Scientist: The target is a tetratricopeptide repeat protein from Okeania, or possibly one domain of it, and the binder is a nanobody.

Target sequence: MAKRLAAPGKVEQGKKLVIEGKINEAISLFKEAQEFLPEIDLDPDTETKETDPAVVAKRLAATGKVE

Starting nanobody: QVQLVESGGGLVQAGDSLRLSCAASGRTSDILSIAWFRQAPGKEREFVAAIIWEYDITYYADSVRGRFTISKDNAKNTVNLRMNSLKSEDTAIYYCAAVLDSGGRSVFEPEVYDYWGQGTQVTVSS

Co-folded model of the target and the binder:
Amino acid sequence: MAKRLAAPGKVEQGKKLVIEGKINEAISLFKEAQEFLPEIDLDPDTETKETDPAVVAKRLAATGKVE
Amino acid sequence: QVQLVESGGGLVQAGDSLRLSCAASGRTSDILSIAWFRQAPGKEREFVAAIIWEYDITYYADSVRGRFTISKDNAKNTVNLRMNSLKSEDTAIYYCAAVLDSGGRSVFEPEVYDYWGQGTQVTVSS
């Protein structure tokens, strides 16, 4: 399905938006990806599967660079 | 309407710690983000730290990461900034600011914030 193929791209865009401080849009993209692919790993850079948008956002905001 | 009042500033020596507080009142249930900005003489206001109220997501400027900690107290509608290992470069007026809806803009930008406190001076002597 075209939507299932688009879900990973939405996760990657959401991660960029977190780092940019555009948190509302980031959370919305994560949730949209989950609508397309309910079991999608929102944080594929870790070994543990993550399905909570707030958890992945907390990790990225804590480790990402601002400016 | 949201009102913000900062407290906790002062004169300290390099290496010391300080705790700033930002007390919010008014329509506090709708707050998206509270952030700290600072402004040194002759410089532009710069981002220090932010907390996304609902999710407890925290952001820090690179210059303070690892030294400053932002946290909230839901019961008191207060945001705190604990500043450790202070340096002379941290000398500035510190402002807390709040926004209810960032409108797709970055919470790092001072123009996004609609409500501002009066500021509290932090001076770090060497």

Where does the nanobody sit?

Colleague: On a mostly helical surface, spanning target residues Val18 to Lys31, including a short loop at Gly21 and Lys22, and Ala54 to Gly64. The nanobody reaches it mainly through CDR2 and CDR3. Numbering is sequential along each chain, with no antibody scheme. Every structure and every effect on binding here comes from computation, not experiment.

Scientist: Each step is compared with the parent sequence, the best design up to that point. The first substitution is Tyr55Arg in CDR2. The tyrosine rests against the target's Ile27 and Ala54, and its backbone hydrogen-bonds to Lys58. Is binding gained or reduced?

Colleague: Reduced, in the prediction. Arginine keeps only the Ile27 contact and brings its positive charge near the target's Lys31. Poorer packing and charge repulsion probably both contribute.

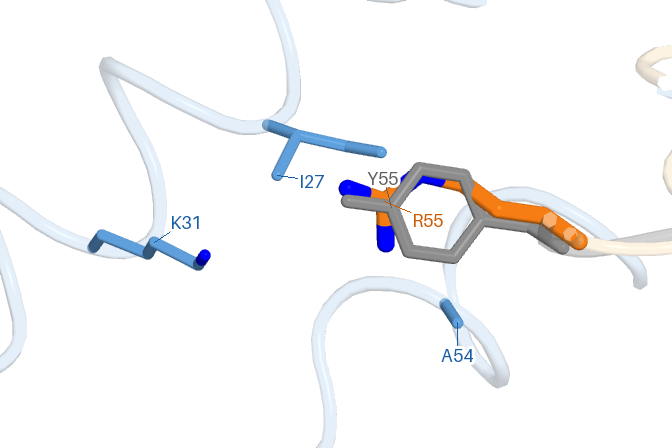
Tyr55Arg near the target's Ile27, Lys31 and Ala54, with the old side chain gray, the new one orange and target residues blue. These views use one predicted model apiece and draw its polar contacts as dashes; some don't hold up in repeat predictions, and the text doesn't count them.

Scientist: Next, Leu32Phe in CDR1 comes with Tyr59Asp in CDR2. Leu32 touches the target's Asn24, while Tyr59 lies against Val18, Gly21 and Ala61 and hydrogen-bonds to the Val18 backbone. Where does this variant stand relative to the parent sequence?

Colleague: Far behind in predicted binding, with no reliable placement on the target. A short, charged aspartate seems ill suited to that nonpolar patch, but the larger residue at 32 could share the blame.

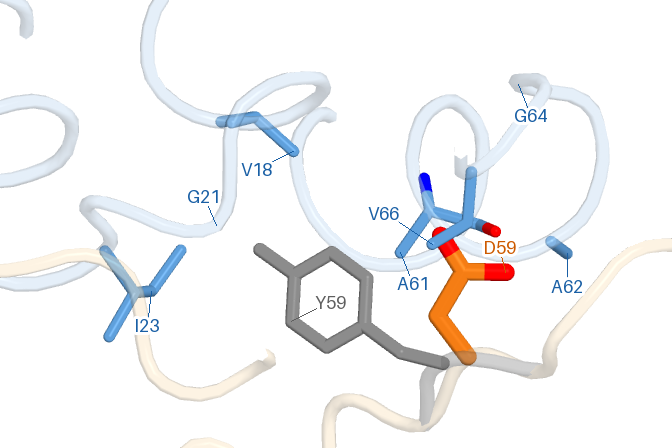
Tyr59Asp laid onto the earlier design's pose, with target residues including Val18, Gly21 and Ala61.

Scientist: The binder's Ile57, also in CDR2, nestles among the target's Ile23, Ala57 and Lys58. Could Ile57Phe cost the binder some of its grip?

Colleague: Yes, the modelled grip loosens greatly, and the complex has no dependable arrangement. Both side chains are hydrophobic, so shape is the likely problem: the ring may not fit where the compact isoleucine does.

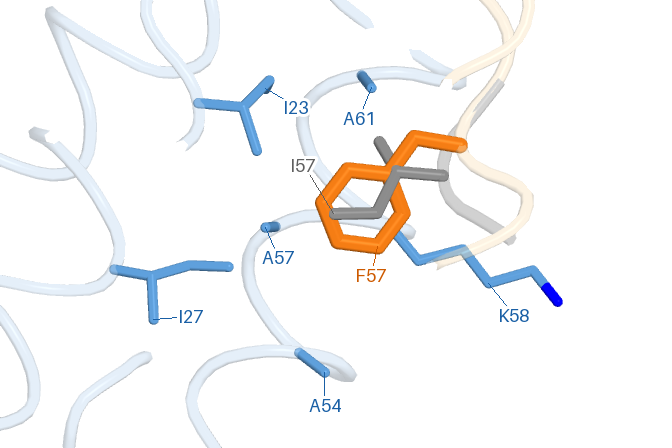
Ile57Phe amid target residues including Ile23, Ala57 and Lys58.

Scientist: Leu100 in CDR3 has no lasting contact with the target. With Leu100Phe, does the binder become less sticky?

Colleague: No, it is predicted to be about equally sticky. Phenylalanine doesn't engage the target either, so the added bulk apparently goes unused. Leucine stays.

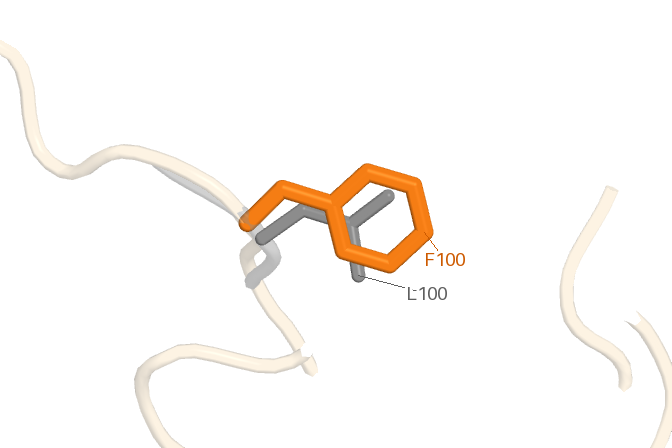
Leu100Phe, with no target residue close enough to be drawn.

Scientist: Glu109, further along CDR3, also lacks a steady partner. Does Glu109Asp strengthen binding?

Colleague: No, computed binding stays about the same, and glutamate is retained. Aspartate keeps the charge on a shorter side chain and likewise finds no partner.

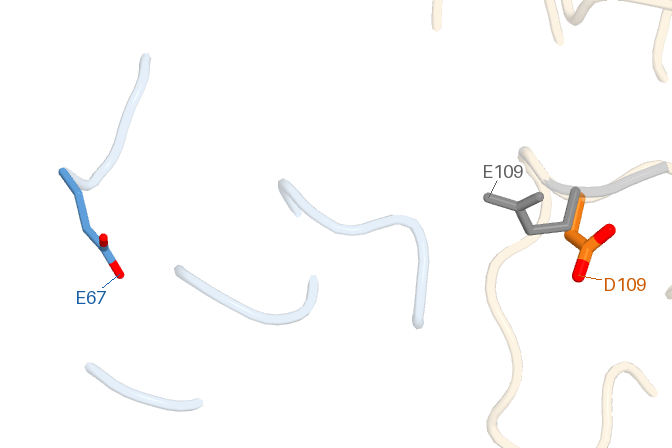
Glu109Asp, shown with the target's Glu67.

Scientist: Now Thr58Phe in CDR2, together with Gly104Asn in CDR3. Thr58 grazes the target's Ala61 and Ala62, and the Gly104 backbone hydrogen-bonds to Glu25. Is binding gained or reduced?

Colleague: Gained, by the prediction, so both substitutions enter the parent sequence. Phe58 still only grazes the alanines, and Asn104 brushes Lys22 and Glu25 without the hydrogen bond. The binder's Leu32 also eases away from Asn24, and Ile57 from Lys58. These contacts don't explain the gain, and neither substitution can be credited alone.

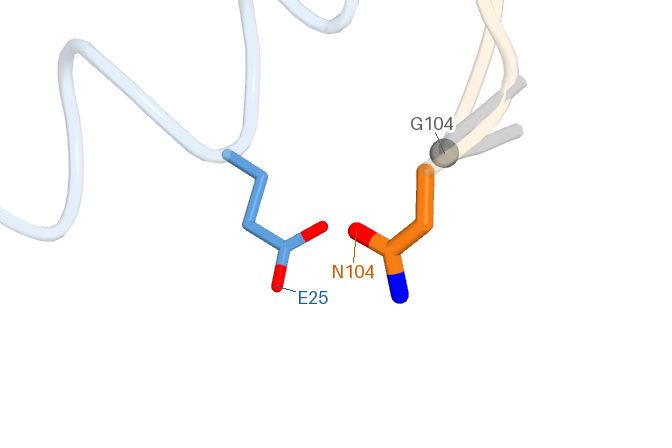
Gly104Asn beside the target's Glu25.

Scientist: In this new parent sequence, Ile57 sits against the target's Ile23 and Ala57, and Gly103 in CDR3 just brushes Asn24. Where does Ile57Arg with Gly103Ser stand?

Colleague: Far behind in the prediction, which finds no convincing way to dock it. I suspect the long, charged arginine at a snug nonpolar spot near the target's Lys58, though the serine's part can't be separated.

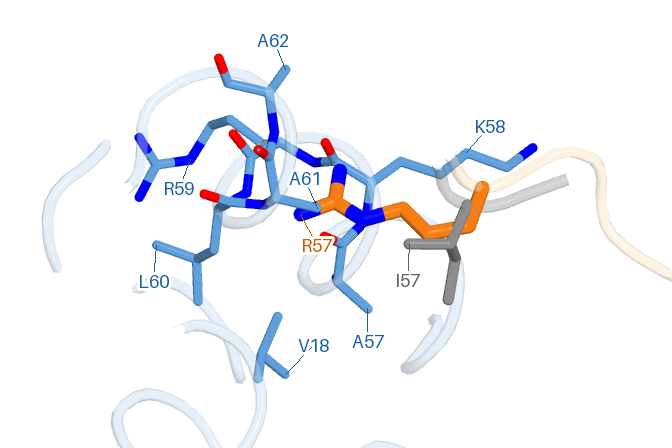
Ile57Arg laid onto the earlier design's pose, with target residues including Ala57, Lys58 and Ala61.

Scientist: Tyr55Arg returns, paired with Ser106Lys in CDR3. Tyr55 still contacts the target's Ile27, Ala54 and Lys58, and Ser106 hydrogen-bonds to the Glu20 backbone. Could the pair cost some grip?

Colleague: Yes, the predicted grip loosens sharply, and the binder's position becomes uncertain. Arg55 alone is already unfavorable in the starting design. Lysine may add to that by removing the serine's short-reach hydrogen bond, but it isn't tried alone.

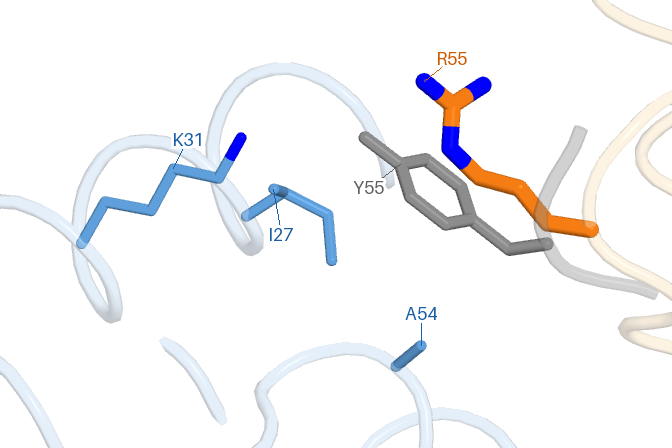
Tyr55Arg laid onto the earlier design's pose, near the target's Ile27, Lys31 and Ala54.

Scientist: What about Tyr59Ile with Gly103Pro? Tyr59 covers the target's Val18, Gly21, Ala61 and now Val66, and hydrogen-bonds to the Val18 backbone, while Gly103 skims Asn24. Does the binder become less sticky?

Colleague: Yes, much less sticky, as modelled. Ile59 gives up all those contacts and touches Ile23 instead. Pro103 leans on Asn24 and makes a backbone-to-backbone hydrogen bond with Glu25. The binder's Ile57 regains Lys58, but Asp101 loses a hydrogen bond to Asn24. Isoleucine probably can't cover the patch as a ring does, although proline may also strain CDR3.

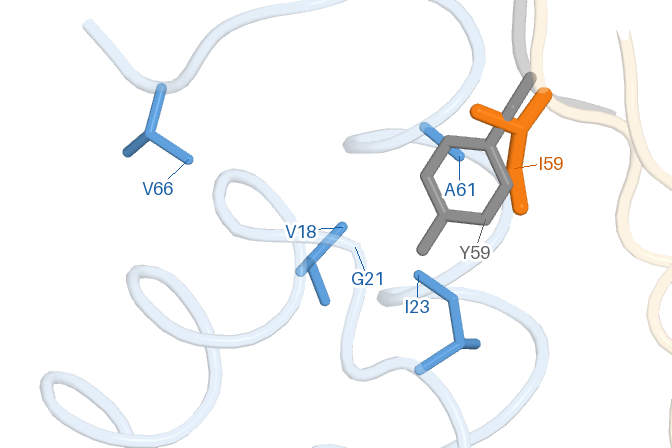
Tyr59Ile with the target's Val18, Gly21, Ile23, Ala61 and Val66.

Scientist: Ile34 in CDR1 makes no consistent contact with the target. Does Ile34Val strengthen binding?

Colleague: No, predicted binding hardly moves, so isoleucine remains. Valine is also out of contact, and trimming one carbon there seems to matter little.

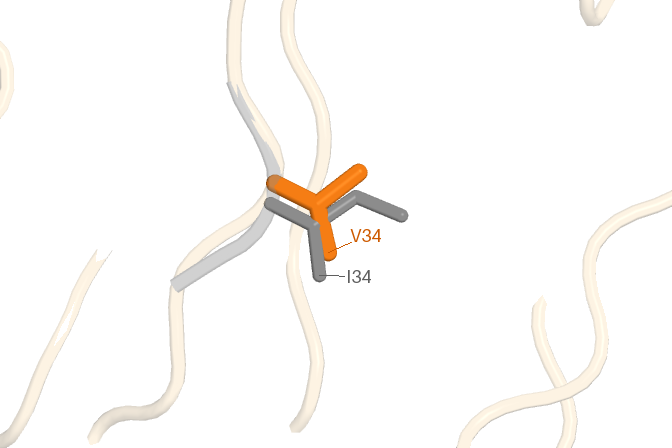
Ile34Val, with no target residue near enough to show.

Scientist: Back to Gly103 and its faint touch on the target's Asn24. Is binding gained or reduced with Gly103Asn?

Colleague: Neither; it's essentially unchanged in the prediction, and glycine stays. Asn103 has no steady partner. Elsewhere, the binder's Ile57 regains Lys58, and framework residue Arg65 trades a hydrogen bond to the Gly64 backbone for one to the Ala61 backbone. Tyr55 loses Ile27, and Asp101 loses Asn24. These shifts may roughly cancel.

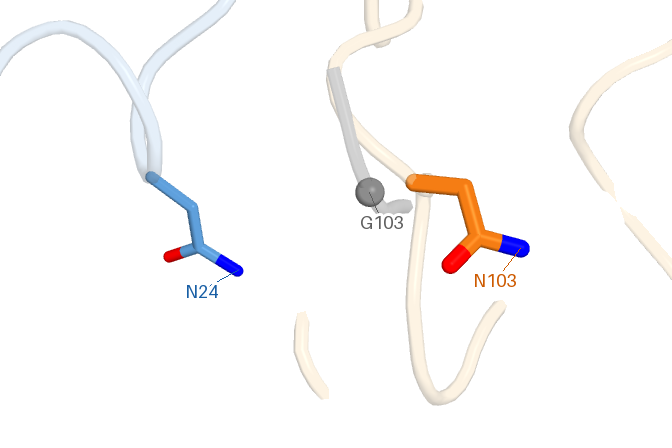
Gly103Asn near the target's Asn24.

Scientist: Ile57Asn replaces the isoleucine lying against the target's Ile23 and Ala57. Where does that stand relative to the parent sequence?

Colleague: Far behind in computed binding, without a trustworthy bound structure. Asparagine is similar in size but polar. Taken with the phenylalanine and arginine variants, this suggests the spot needs both compact shape and hydrophobic character.

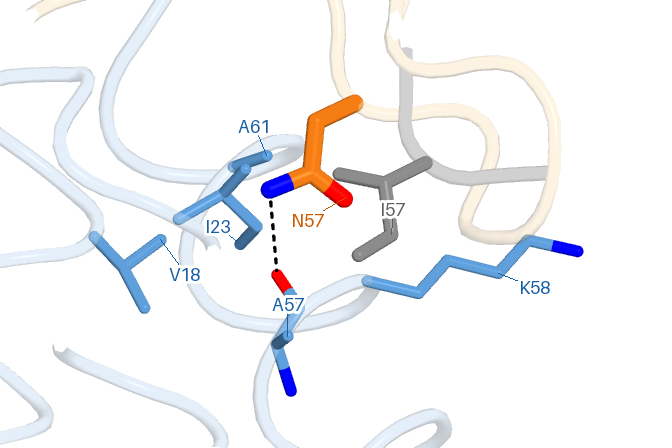
Ile57Asn among target residues including Ile23, Ala57 and Lys58.

Scientist: The binder's Phe58 only skims the target's Ala61 and Ala62. Could Phe58Tyr cost some grip?

Colleague: No, the expected grip stays about as before, and phenylalanine is kept. Tyrosine skims the same alanines, so its hydroxyl seems to add nothing. Tyr55 loses its backbone hydrogen bond to Lys58 at no evident cost.

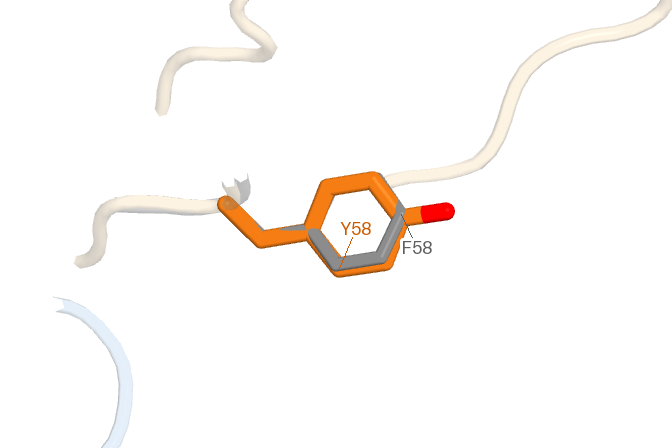
Phe58Tyr, with no target residue within drawing range.

Scientist: Now Ile52Arg in CDR2 with Asp101Gln in CDR3. Ile52 presses on the target's Ile23, and Asp101 hydrogen-bonds to Asn24. Does the binder become less sticky?

Colleague: Yes, less sticky, according to the prediction. Arg52 still touches Ile23 and hydrogen-bonds to Asn24, while Gln101 falls out of contact. The binder's Ile57 picks up Lys58, but Arg65 loses its bond to Gly64 and Phe108 loses contact with Val66. A charge beside the nonpolar Ile23 may be costly, though either substitution could be responsible.

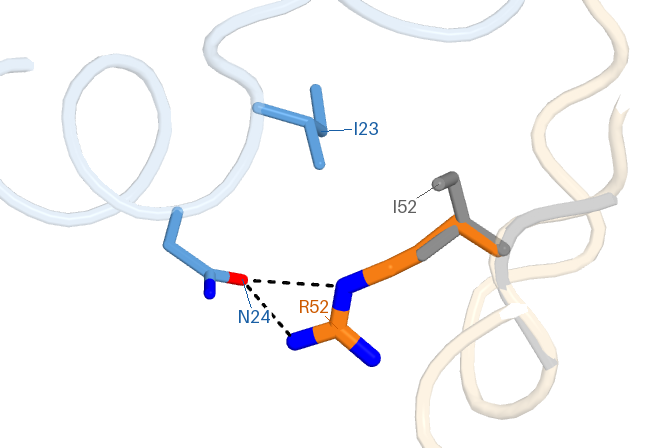
Ile52Arg beside the target's Ile23 and Asn24.

Scientist: Tyr59Phe removes just the hydroxyl from the residue that covers the target's Val18, Gly21, Ala61 and Val66 and hydrogen-bonds to the Val18 backbone. Does it strengthen binding?

Colleague: Yes, it strengthens predicted binding and joins the parent sequence. The ring stays on Val18, Gly21 and Ala61, without the hydrogen bond or the Val66 contact. The binder's Ile57 regains Lys58, Phe108 exchanges Val66 for Ile19, and Arg65 loses its bond to Gly64. The ring seems to be what counts, which fits the aspartate and isoleucine variants. The hydroxyl's bond may not repay the cost of shedding water.

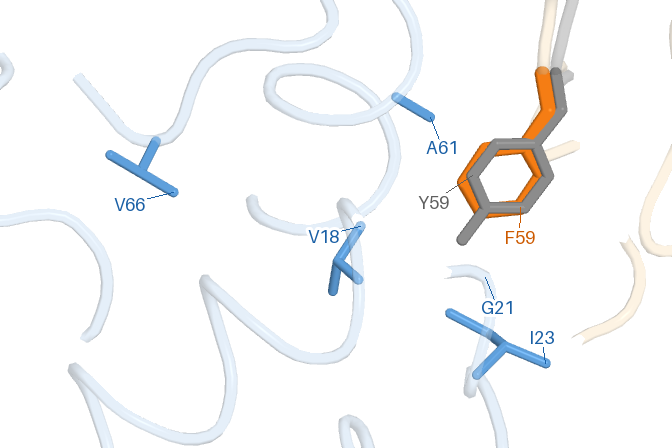
Tyr59Phe with the target's Val18, Gly21, Ile23, Ala61 and Val66.

Scientist: Leu100Phe reappears, with Val107Ile in CDR3. Leu100 is still out of contact, while Val107 rests on the target's Gly21 and shares a backbone-to-backbone hydrogen bond with it. Is binding gained or reduced?

Colleague: Neither; the prediction is about unchanged, so the pair isn't adopted. Phe100 remains out of contact, and Ile107 keeps both interactions with Gly21. A backbone bond can plausibly survive such a conservative side-chain swap.

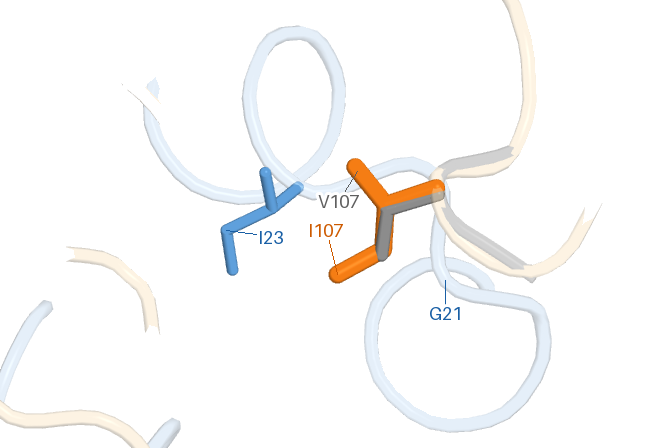
Val107Ile near the target's Gly21 and Ile23.

Scientist: The binder's Leu32 now makes only glancing contact with the target's Asn24. Where does Leu32Thr stand relative to the parent sequence?

Colleague: Ahead in predicted binding, so it is carried forward. Threonine has no steady target contact, so no direct interaction explains the gain. A smaller, more polar residue may let CDR3 settle near Asn24, which its Ser102 and Gly103 hydrogen-bond to in this design.

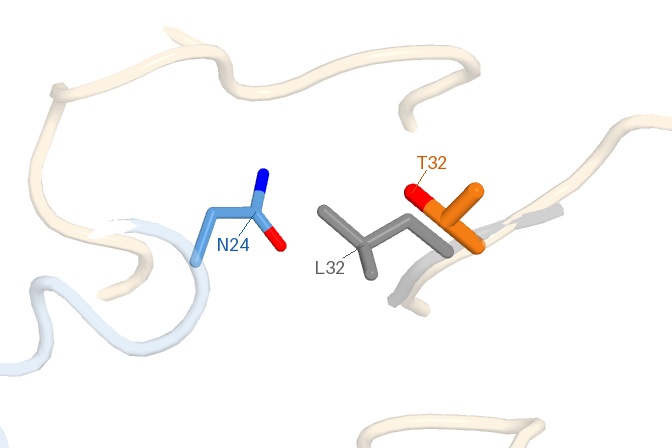
Leu32Thr near the target's Asn24.

Scientist: Which design comes out best overall?

Colleague: That one, carrying Leu32Thr, Thr58Phe, Tyr59Phe and Gly104Asn. Its predicted binding is far better than the starting design's, and its interface is modelled with confidence.

Final nanobody: QVQLVESGGGLVQAGDSLRLSCAASGRTSDITSIAWFRQAPGKEREFVAAIIWEYDIFFYADSVRGRFTISKDNAKNTVNLRMNSLKSEDTAIYYCAAVLDSGNRSVFEPEVYDYWGQGTQVTVSS

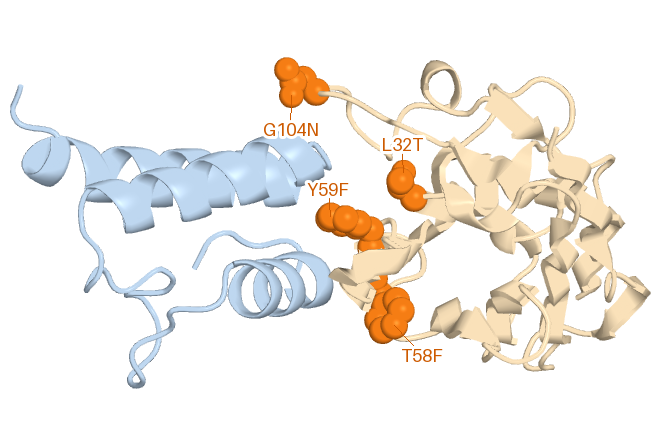
The whole final complex, with the target pale blue, the binder pale orange and side chains that differ from the start as orange spheres.

Scientist: So what does this target want from a binder?

Colleague: The predictions favor a close-fitting, largely nonpolar CDR2. That means isoleucine at 57 against the target's Ile23, Ala57 and Lys58, phenylalanine at 59 over Val18, Gly21 and Ala61, and tyrosine at 55 on Ile27 and Ala54. Isoleucine at 52 adds to the cover on Ile23.

CDR3 holds the target's short loop and its flanks. Ser106 bonds to the Glu20 backbone, valine or isoleucine at 107 pairs with Gly21, Phe108 lies over Ile19 to Gly21, and Ser102 and Gly103 bond to Asn24. Framework Arg65 reaches Ala62 and Thr63. At the margins, the predictions prefer threonine to leucine at 32, and favor Phe58 and Asn104 as a pair. Conservative swaps at 34, 100 and 109 change little.

They argue against a bulky or polar residue at 57 and a positive charge at 55, near the target's Lys31. Losing the ring at 59 or placing arginine at 52 also looks unfavorable, though those changes are seen only alongside other substitutions.